Nanobody substitutions against an AsnC family transcriptional regulator

A tyrosine marks this site, set on a strand between a hydrophobic patch and a charged helix. It belongs to an AsnC family transcriptional regulator from Candidatus Bathyarchaeota, and the sequence used may be just one domain. Every structure and binding effect described here is a computational prediction, and none has been measured.

The target sequence is: MARAFTLITVKPGTEDRVVEAIKGIKGVKRVYRICGPYDIIAEIETSELSALRDIVEKSIRKIPENRSSLTMIVLES

The starting nanobody is: QVQLQESGGGLVQPGGSLRLSCAASGDTSGIYSIGWYRQAPGHQRELVAVKIGSRDLLYTESVKGRFTISRDNARKMVYLQMNSLKPEDTAVYYCNALARSSGLRDDELESYWGQGTQVTVSS

Predicted complex (target, then binder):
């Protein structure tokens, strides 16, 4: 299994909408809204690393309200 | 409420080592993650290392291989072992916890911070 955590900042006022959008992405296991230096943390889990990278690149980073994101891939958990 | 207190910062030469400690107290049952951020003068606070749940250890790229985060659940302590320290590691290091609270929705986490501990790496 390949796993990652993505920390995201979003356009102010769009946090709940973006949380719901991310929840709908296949491979996303948990999504939390945070009051902190980031707005959202998402846990991603897929069978293959290539699928995980696709979710990050093609789904999460394409969210219009996404202002920045930091993805940390779990290696040998 | 979670309370966090850091210790172990100091002045060290390049190539040296330090071990930071973070004591967690209060209602720790809802902790989702606990870890370390740092902030250098004129910069935004940035993630260094975080332990999520019982098994996930994550590091920012600049510290991989040099820093190790660990947790002593019995003592409610989180440690950051910092080896091969560089001048660019100079910063105030903050312990952070993300935790669930009974007053929040199931998909929300509250962020809790310690007061910070200074790490200075200079010759």

Numbering is sequential along each chain, without an antibody scheme. Each round modifies the incumbent, the best design so far, and is compared with it. Substitutions are always in the binder.

The first round changes CDR1 tyrosine 32 to leucine, and computed binding goes down. The binder's ring rests against the target's own Tyr32 and Ile41, while the leucine variant has no reliable pose. A branched aliphatic group may be a poor replacement for a flat aromatic face here.

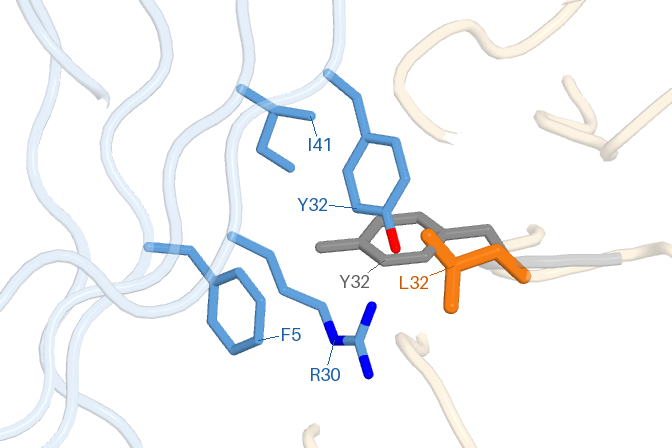
Tyrosine 32 to leucine near target Phe5, Arg30, Tyr32 and Ile41, with the old side chain gray, the new one orange and the target's residues blue. Throughout, dashed lines are the polar contacts of just the one model drawn; the description keeps to bonds found in a majority of the models.

Aspartate 106 to proline, in CDR3, is predicted to be neutral and is not kept. Either residue only grazes target Tyr32. Elsewhere, binder Leu47 reaches target Leu70 and binder Asp107 moves clear of the like-charged target Glu20, without a net benefit.

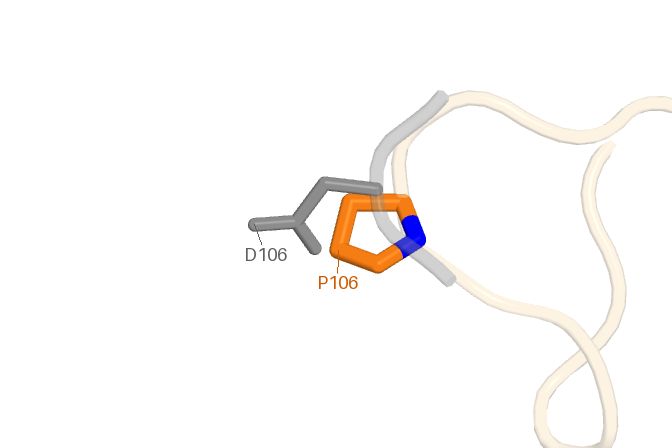
Aspartate 106 to proline, with no target residue near enough to draw.

Valine 50 to tyrosine, in CDR2, comes out ahead in the prediction and becomes the incumbent. Neither side chain makes lasting contact with the target, so the contacts do not explain the gain. The larger ring might support neighboring binder residues.

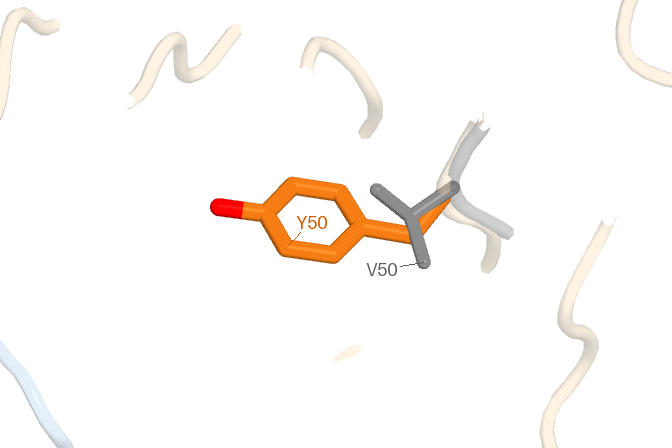
Valine 50 to tyrosine, with no target residue within drawing range.

The next round pairs aspartate 107 to valine with leucine 109 to phenylalanine, and the calculation strongly disfavors it. In the incumbent, both CDR3 residues form backbone hydrogen bonds with target Arg33. Asp107 also makes a salt bridge to target Lys23, and Leu109 lies against target Tyr32 and Ile34. The variant cannot be placed with confidence. Lost charge pairing or added bulk could be responsible.

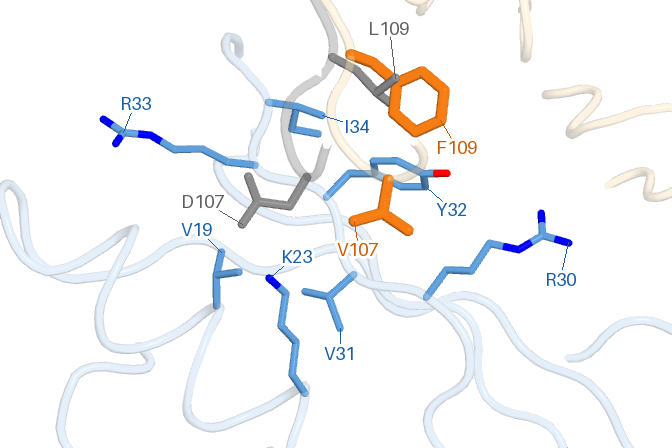
Aspartate 107 to valine and leucine 109 to phenylalanine, overlaid on the incumbent's pose near target Lys23, Tyr32, Arg33 and Ile34.

With leucine 109 to tryptophan alone, computed binding falls sharply, and no dependable pose emerges. The space beside target Tyr32 and Ile34 probably suits leucine better than a large ring, which could push the binder's backbone away from target Arg33.

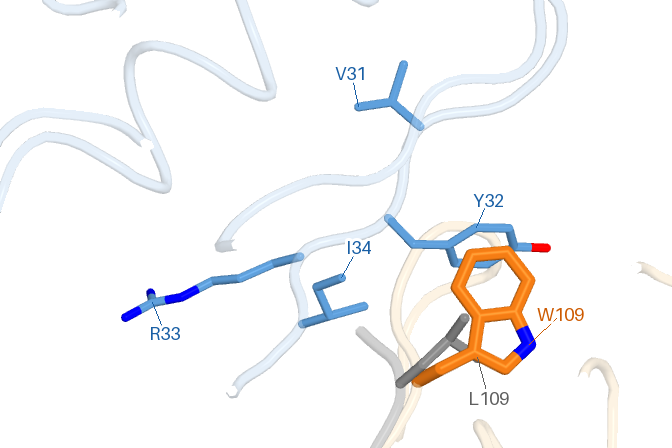
Leucine 109 to tryptophan, overlaid on the incumbent's pose beside target Val31, Tyr32, Arg33 and Ile34.

Serine 111 to aspartate, also in CDR3, is predicted to be strongly deleterious. The serine sits against target Cys35 and hydrogen bonds to its backbone, whereas the variant's placement is uncertain. Aspartate cannot normally donate a hydrogen bond as a hydroxyl does, and its charge may be costly in such close quarters.

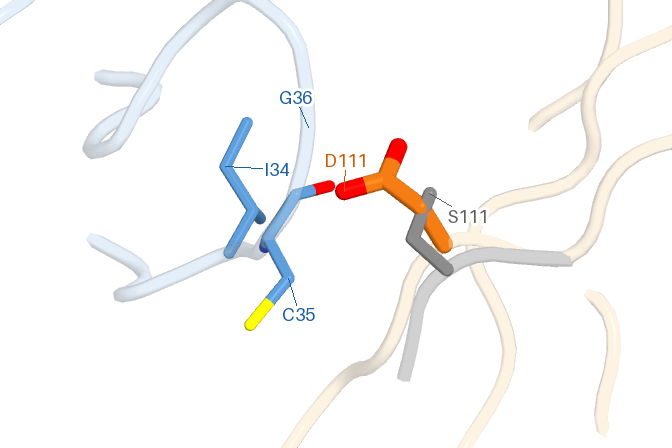
Serine 111 to aspartate, overlaid on the incumbent's pose by target Ile34, Cys35 and Gly36.

Leucine 98 to valine, at the base of CDR3, comes out far behind in the prediction. Leucine makes a hydrophobic contact with target Ile34, and the valine variant yields no trustworthy pose. Valine is shorter and may fail to reach.

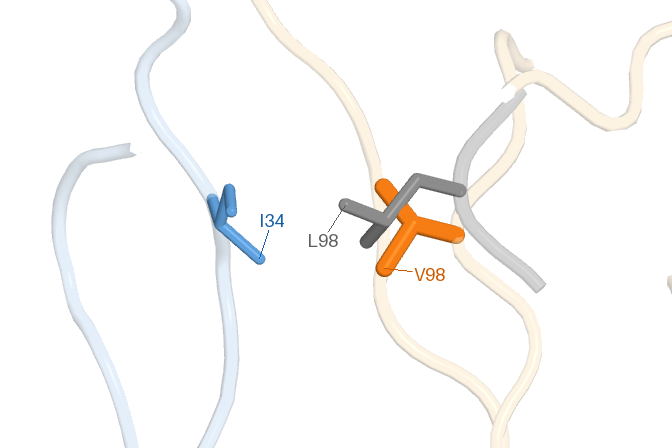
Leucine 98 to valine beside target Ile34.

Leucine 98 to tryptophan is heavily disfavored by the calculation too, again without a settled pose. Since both a smaller and a larger hydrophobic residue fare badly, the contact with target Ile34 seems to require a particular fit.

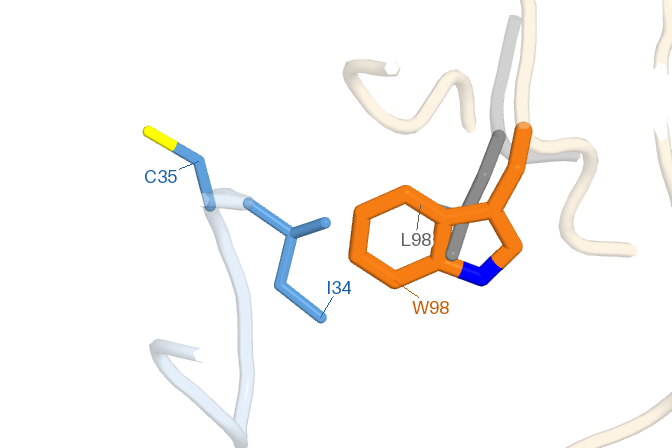
Leucine 98 to tryptophan, overlaid on the incumbent's pose near target Ile34 and Cys35.

Alanine 99 to valine and arginine 100 to lysine, made together in CDR3, raise computed binding, and both are carried forward. Position 99 stays off the target, position 100 only brushes target Tyr32 before and after, and binder Asp56 loses its packing with target Val74. These contacts do not account for the gain, and neither substitution can be credited individually.

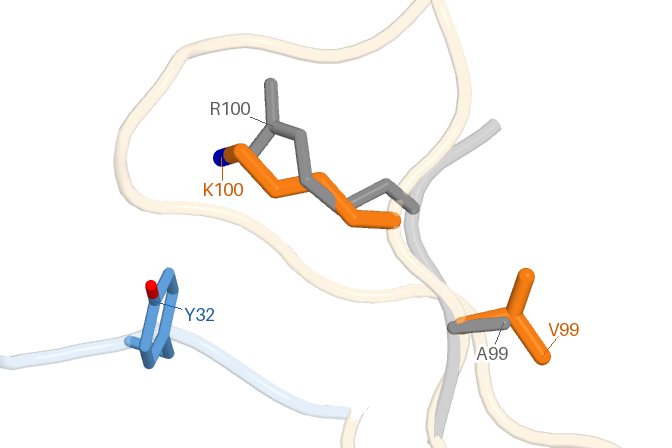
Alanine 99 to valine and arginine 100 to lysine, with target Tyr32.

Serine 101 to glycine leaves computed binding about level, so the incumbent stands. This CDR3 position has no persistent target contact with or without its side chain.

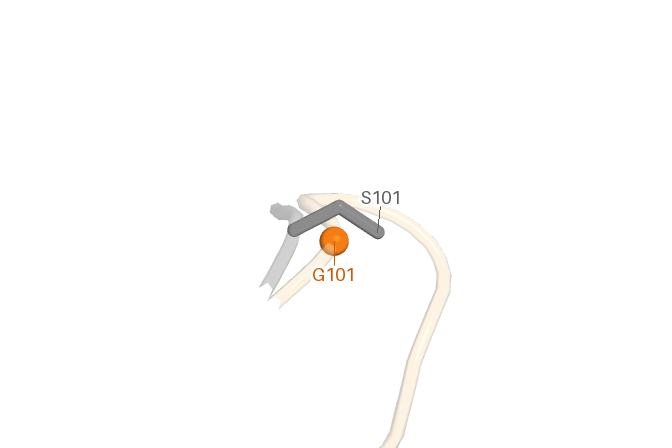
Serine 101 to glycine, with no target residue close enough to show.

Tyrosine 32 to phenylalanine, combined with serine 101 to glycine, is favored by the calculation, and the pair enters the incumbent. Phenylalanine keeps the ring contact with target Tyr32, and position 101 remains out of contact. In CDR2, binder Arg55 gains a salt bridge to target Glu76 and a backbone hydrogen bond with target Ser77, although binder Asp56 now approaches the like-charged target Glu43. Glycine alone was neutral, which points to phenylalanine, possibly in concert with it. Given the leucine result, position 32 appears to need the ring but not the hydroxyl.

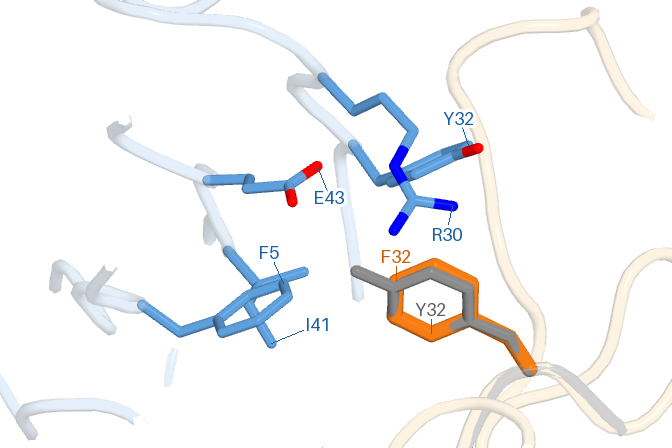
Tyrosine 32 to phenylalanine among target Phe5, Arg30, Tyr32, Ile41 and Glu43.

Isoleucine 52 to phenylalanine, in CDR2, lowers computed binding by a large margin. The ring keeps isoleucine's contact with target Phe5 and adds target Ile41, while binder Lys64 reaches target Leu75. However, binder Arg55 loses its links to target Glu76 and Ser77, and binder Leu57 loses its backbone hydrogen bond with target Leu75. The extra bulk seems to shift CDR2 off the target's C-terminal tail, costing more than the new packing returns.

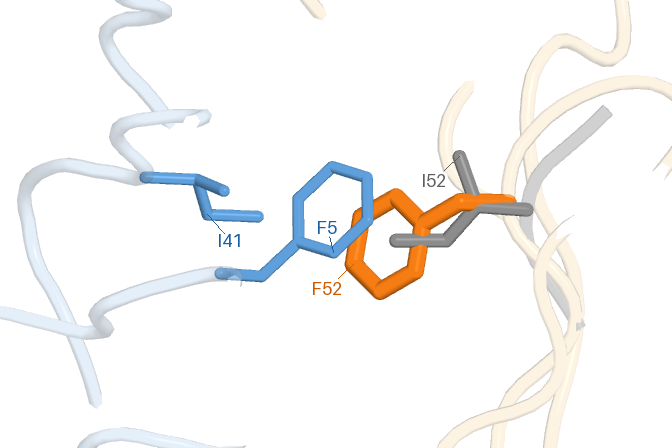
Isoleucine 52 to phenylalanine with target Phe5 and Ile41.

Leucine 98 to isoleucine is predicted to be highly deleterious. In place of leucine's contact with target Ile34, there is no credible pose. The two side chains are isomers, so shape probably matters here as well as size: isoleucine, like valine, branches close to the backbone.

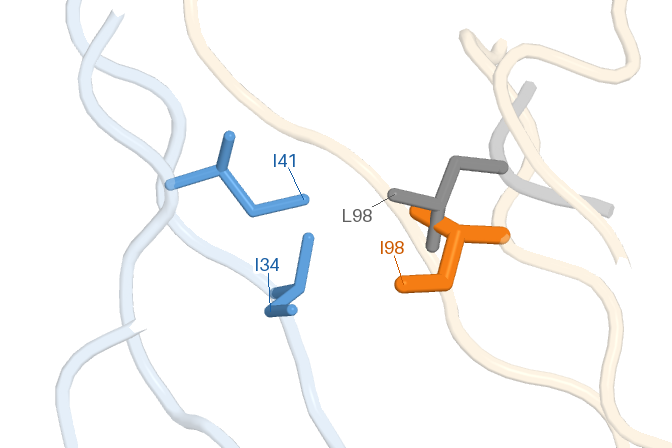
Leucine 98 to isoleucine near target Ile34 and Ile41.

Aspartate 56 to glutamate with leucine 57 to alanine, both in CDR2, comes out behind in the prediction. Glutamate retains the salt bridge to target Arg3 and the contact with Val74, and escapes Glu43, but no longer touches Phe5. Alanine keeps the backbone hydrogen bond with target Leu75 while giving up leucine's packing against Leu75 and Ser77. Binder Arg55 also loses its hydrogen bond with target Ser77. Reduced packing is a plausible cause, though it cannot be assigned to either substitution.

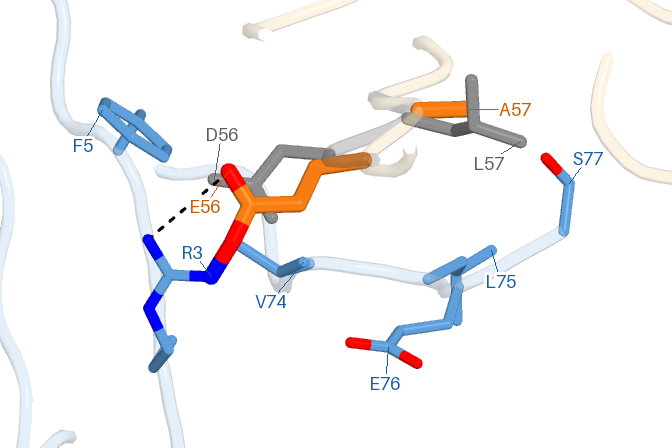
Aspartate 56 to glutamate and leucine 57 to alanine, with target Arg3, Phe5 and the stretch from Val74 to Ser77.

Computed binding drops steeply for leucine 57 to isoleucine plus serine 111 to tryptophan. The incumbent uses these positions to hold target Leu75 and Ser77 and to hydrogen bond with the Cys35 backbone, and the variant has no convincing pose. Tryptophan is the more drastic change and may not fit where serine does, but the effects are not separated.

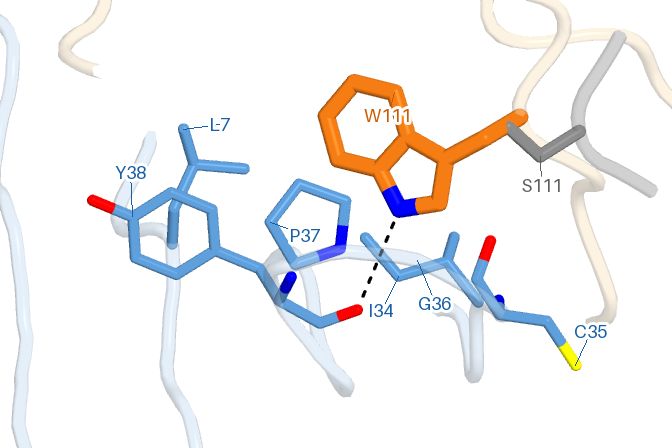
Serine 111 to tryptophan near target Ile34, Cys35, Pro37 and Tyr38.

Arginine 55 to leucine together with aspartate 107 to glycine falls far behind in the prediction, leaving the pose unresolved. The pair removes the charges behind the salt bridges to target Glu76 and Lys23, at opposite ends of the site. Glycine may also loosen the backbone that pairs with target Arg33. Either substitution could be responsible.

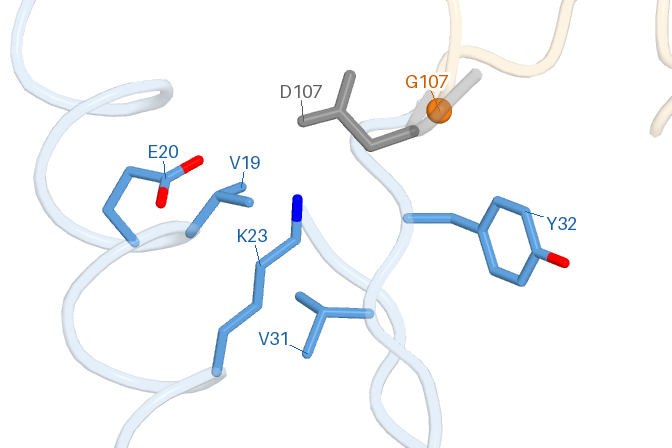
Aspartate 107 to glycine near target Val19, Glu20, Lys23 and Tyr32.

Leucine 57 to serine with leucine 58 to alanine, in CDR2, is strongly disfavored by the calculation. Serine keeps the backbone bond to target Leu75 but loses the packing on Leu75 and Ser77. Leu58 covers target Phe5, Met72 and Val74, whereas alanine reaches only Met72. Binder Asp56 also draws away from target Phe5 and Glu43. Backbone pairing apparently cannot compensate for so much lost hydrophobic contact.

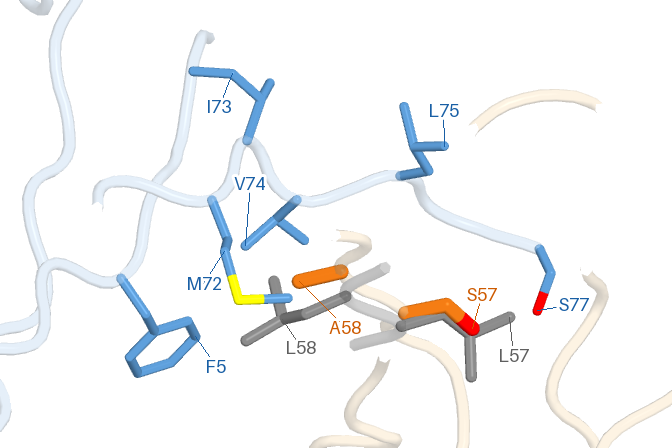
Leucine 57 to serine and leucine 58 to alanine, with target Phe5, Met72, Val74, Leu75 and Ser77.

The best design overall carries tyrosine 32 to phenylalanine, valine 50 to tyrosine, alanine 99 to valine, arginine 100 to lysine and serine 101 to glycine. It comes out far ahead of the start in the prediction, and its interface is modelled with confidence.

Its sequence is: QVQLQESGGGLVQPGGSLRLSCAASGDTSGIFSIGWYRQAPGHQRELVAYKIGSRDLLYTESVKGRFTISRDNARKMVYLQMNSLKPEDTAVYYCNALVKGSGLRDDELESYWGQGTQVTVSS

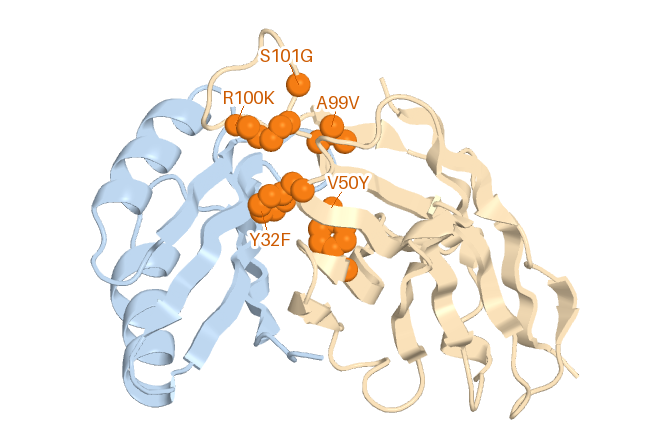
The final complex, with the target pale blue, the binder pale orange and side chains that differ from the start as orange spheres.

Against this target, the predictions favor a closely fitted hydrophobic center. That means phenylalanine at binder position 32 against target Tyr32, leucines at 98 and 109 against target Ile34, and isoleucine at 52 on target Phe5. A small hydroxyl side chain at 111 suits the target's Cys35 backbone. Binder Tyr37, Arg45 and Trp113 meet target Pro37, and binder Leu47 covers target Leu7 and Met72, though these framework positions are untested.

Toward the edges, the favored design pairs CDR3 with the backbone of target Arg33 and CDR2 with the target's tail, supported by leucines at 57 and 58. Binder Arg55, Asp56, Arg105 and Asp107 complement target Glu76, Arg3, Asp16 and Lys23, respectively, although none of these charges is tested alone. The calculations argue against large rings at 52, 98 and 109, branching near the backbone at 98, leucine at 32, aspartate at 111, and trimming the CDR2 leucines together. They leave more freedom at positions with little or no target contact, such as 50, 99 to 101 and 106.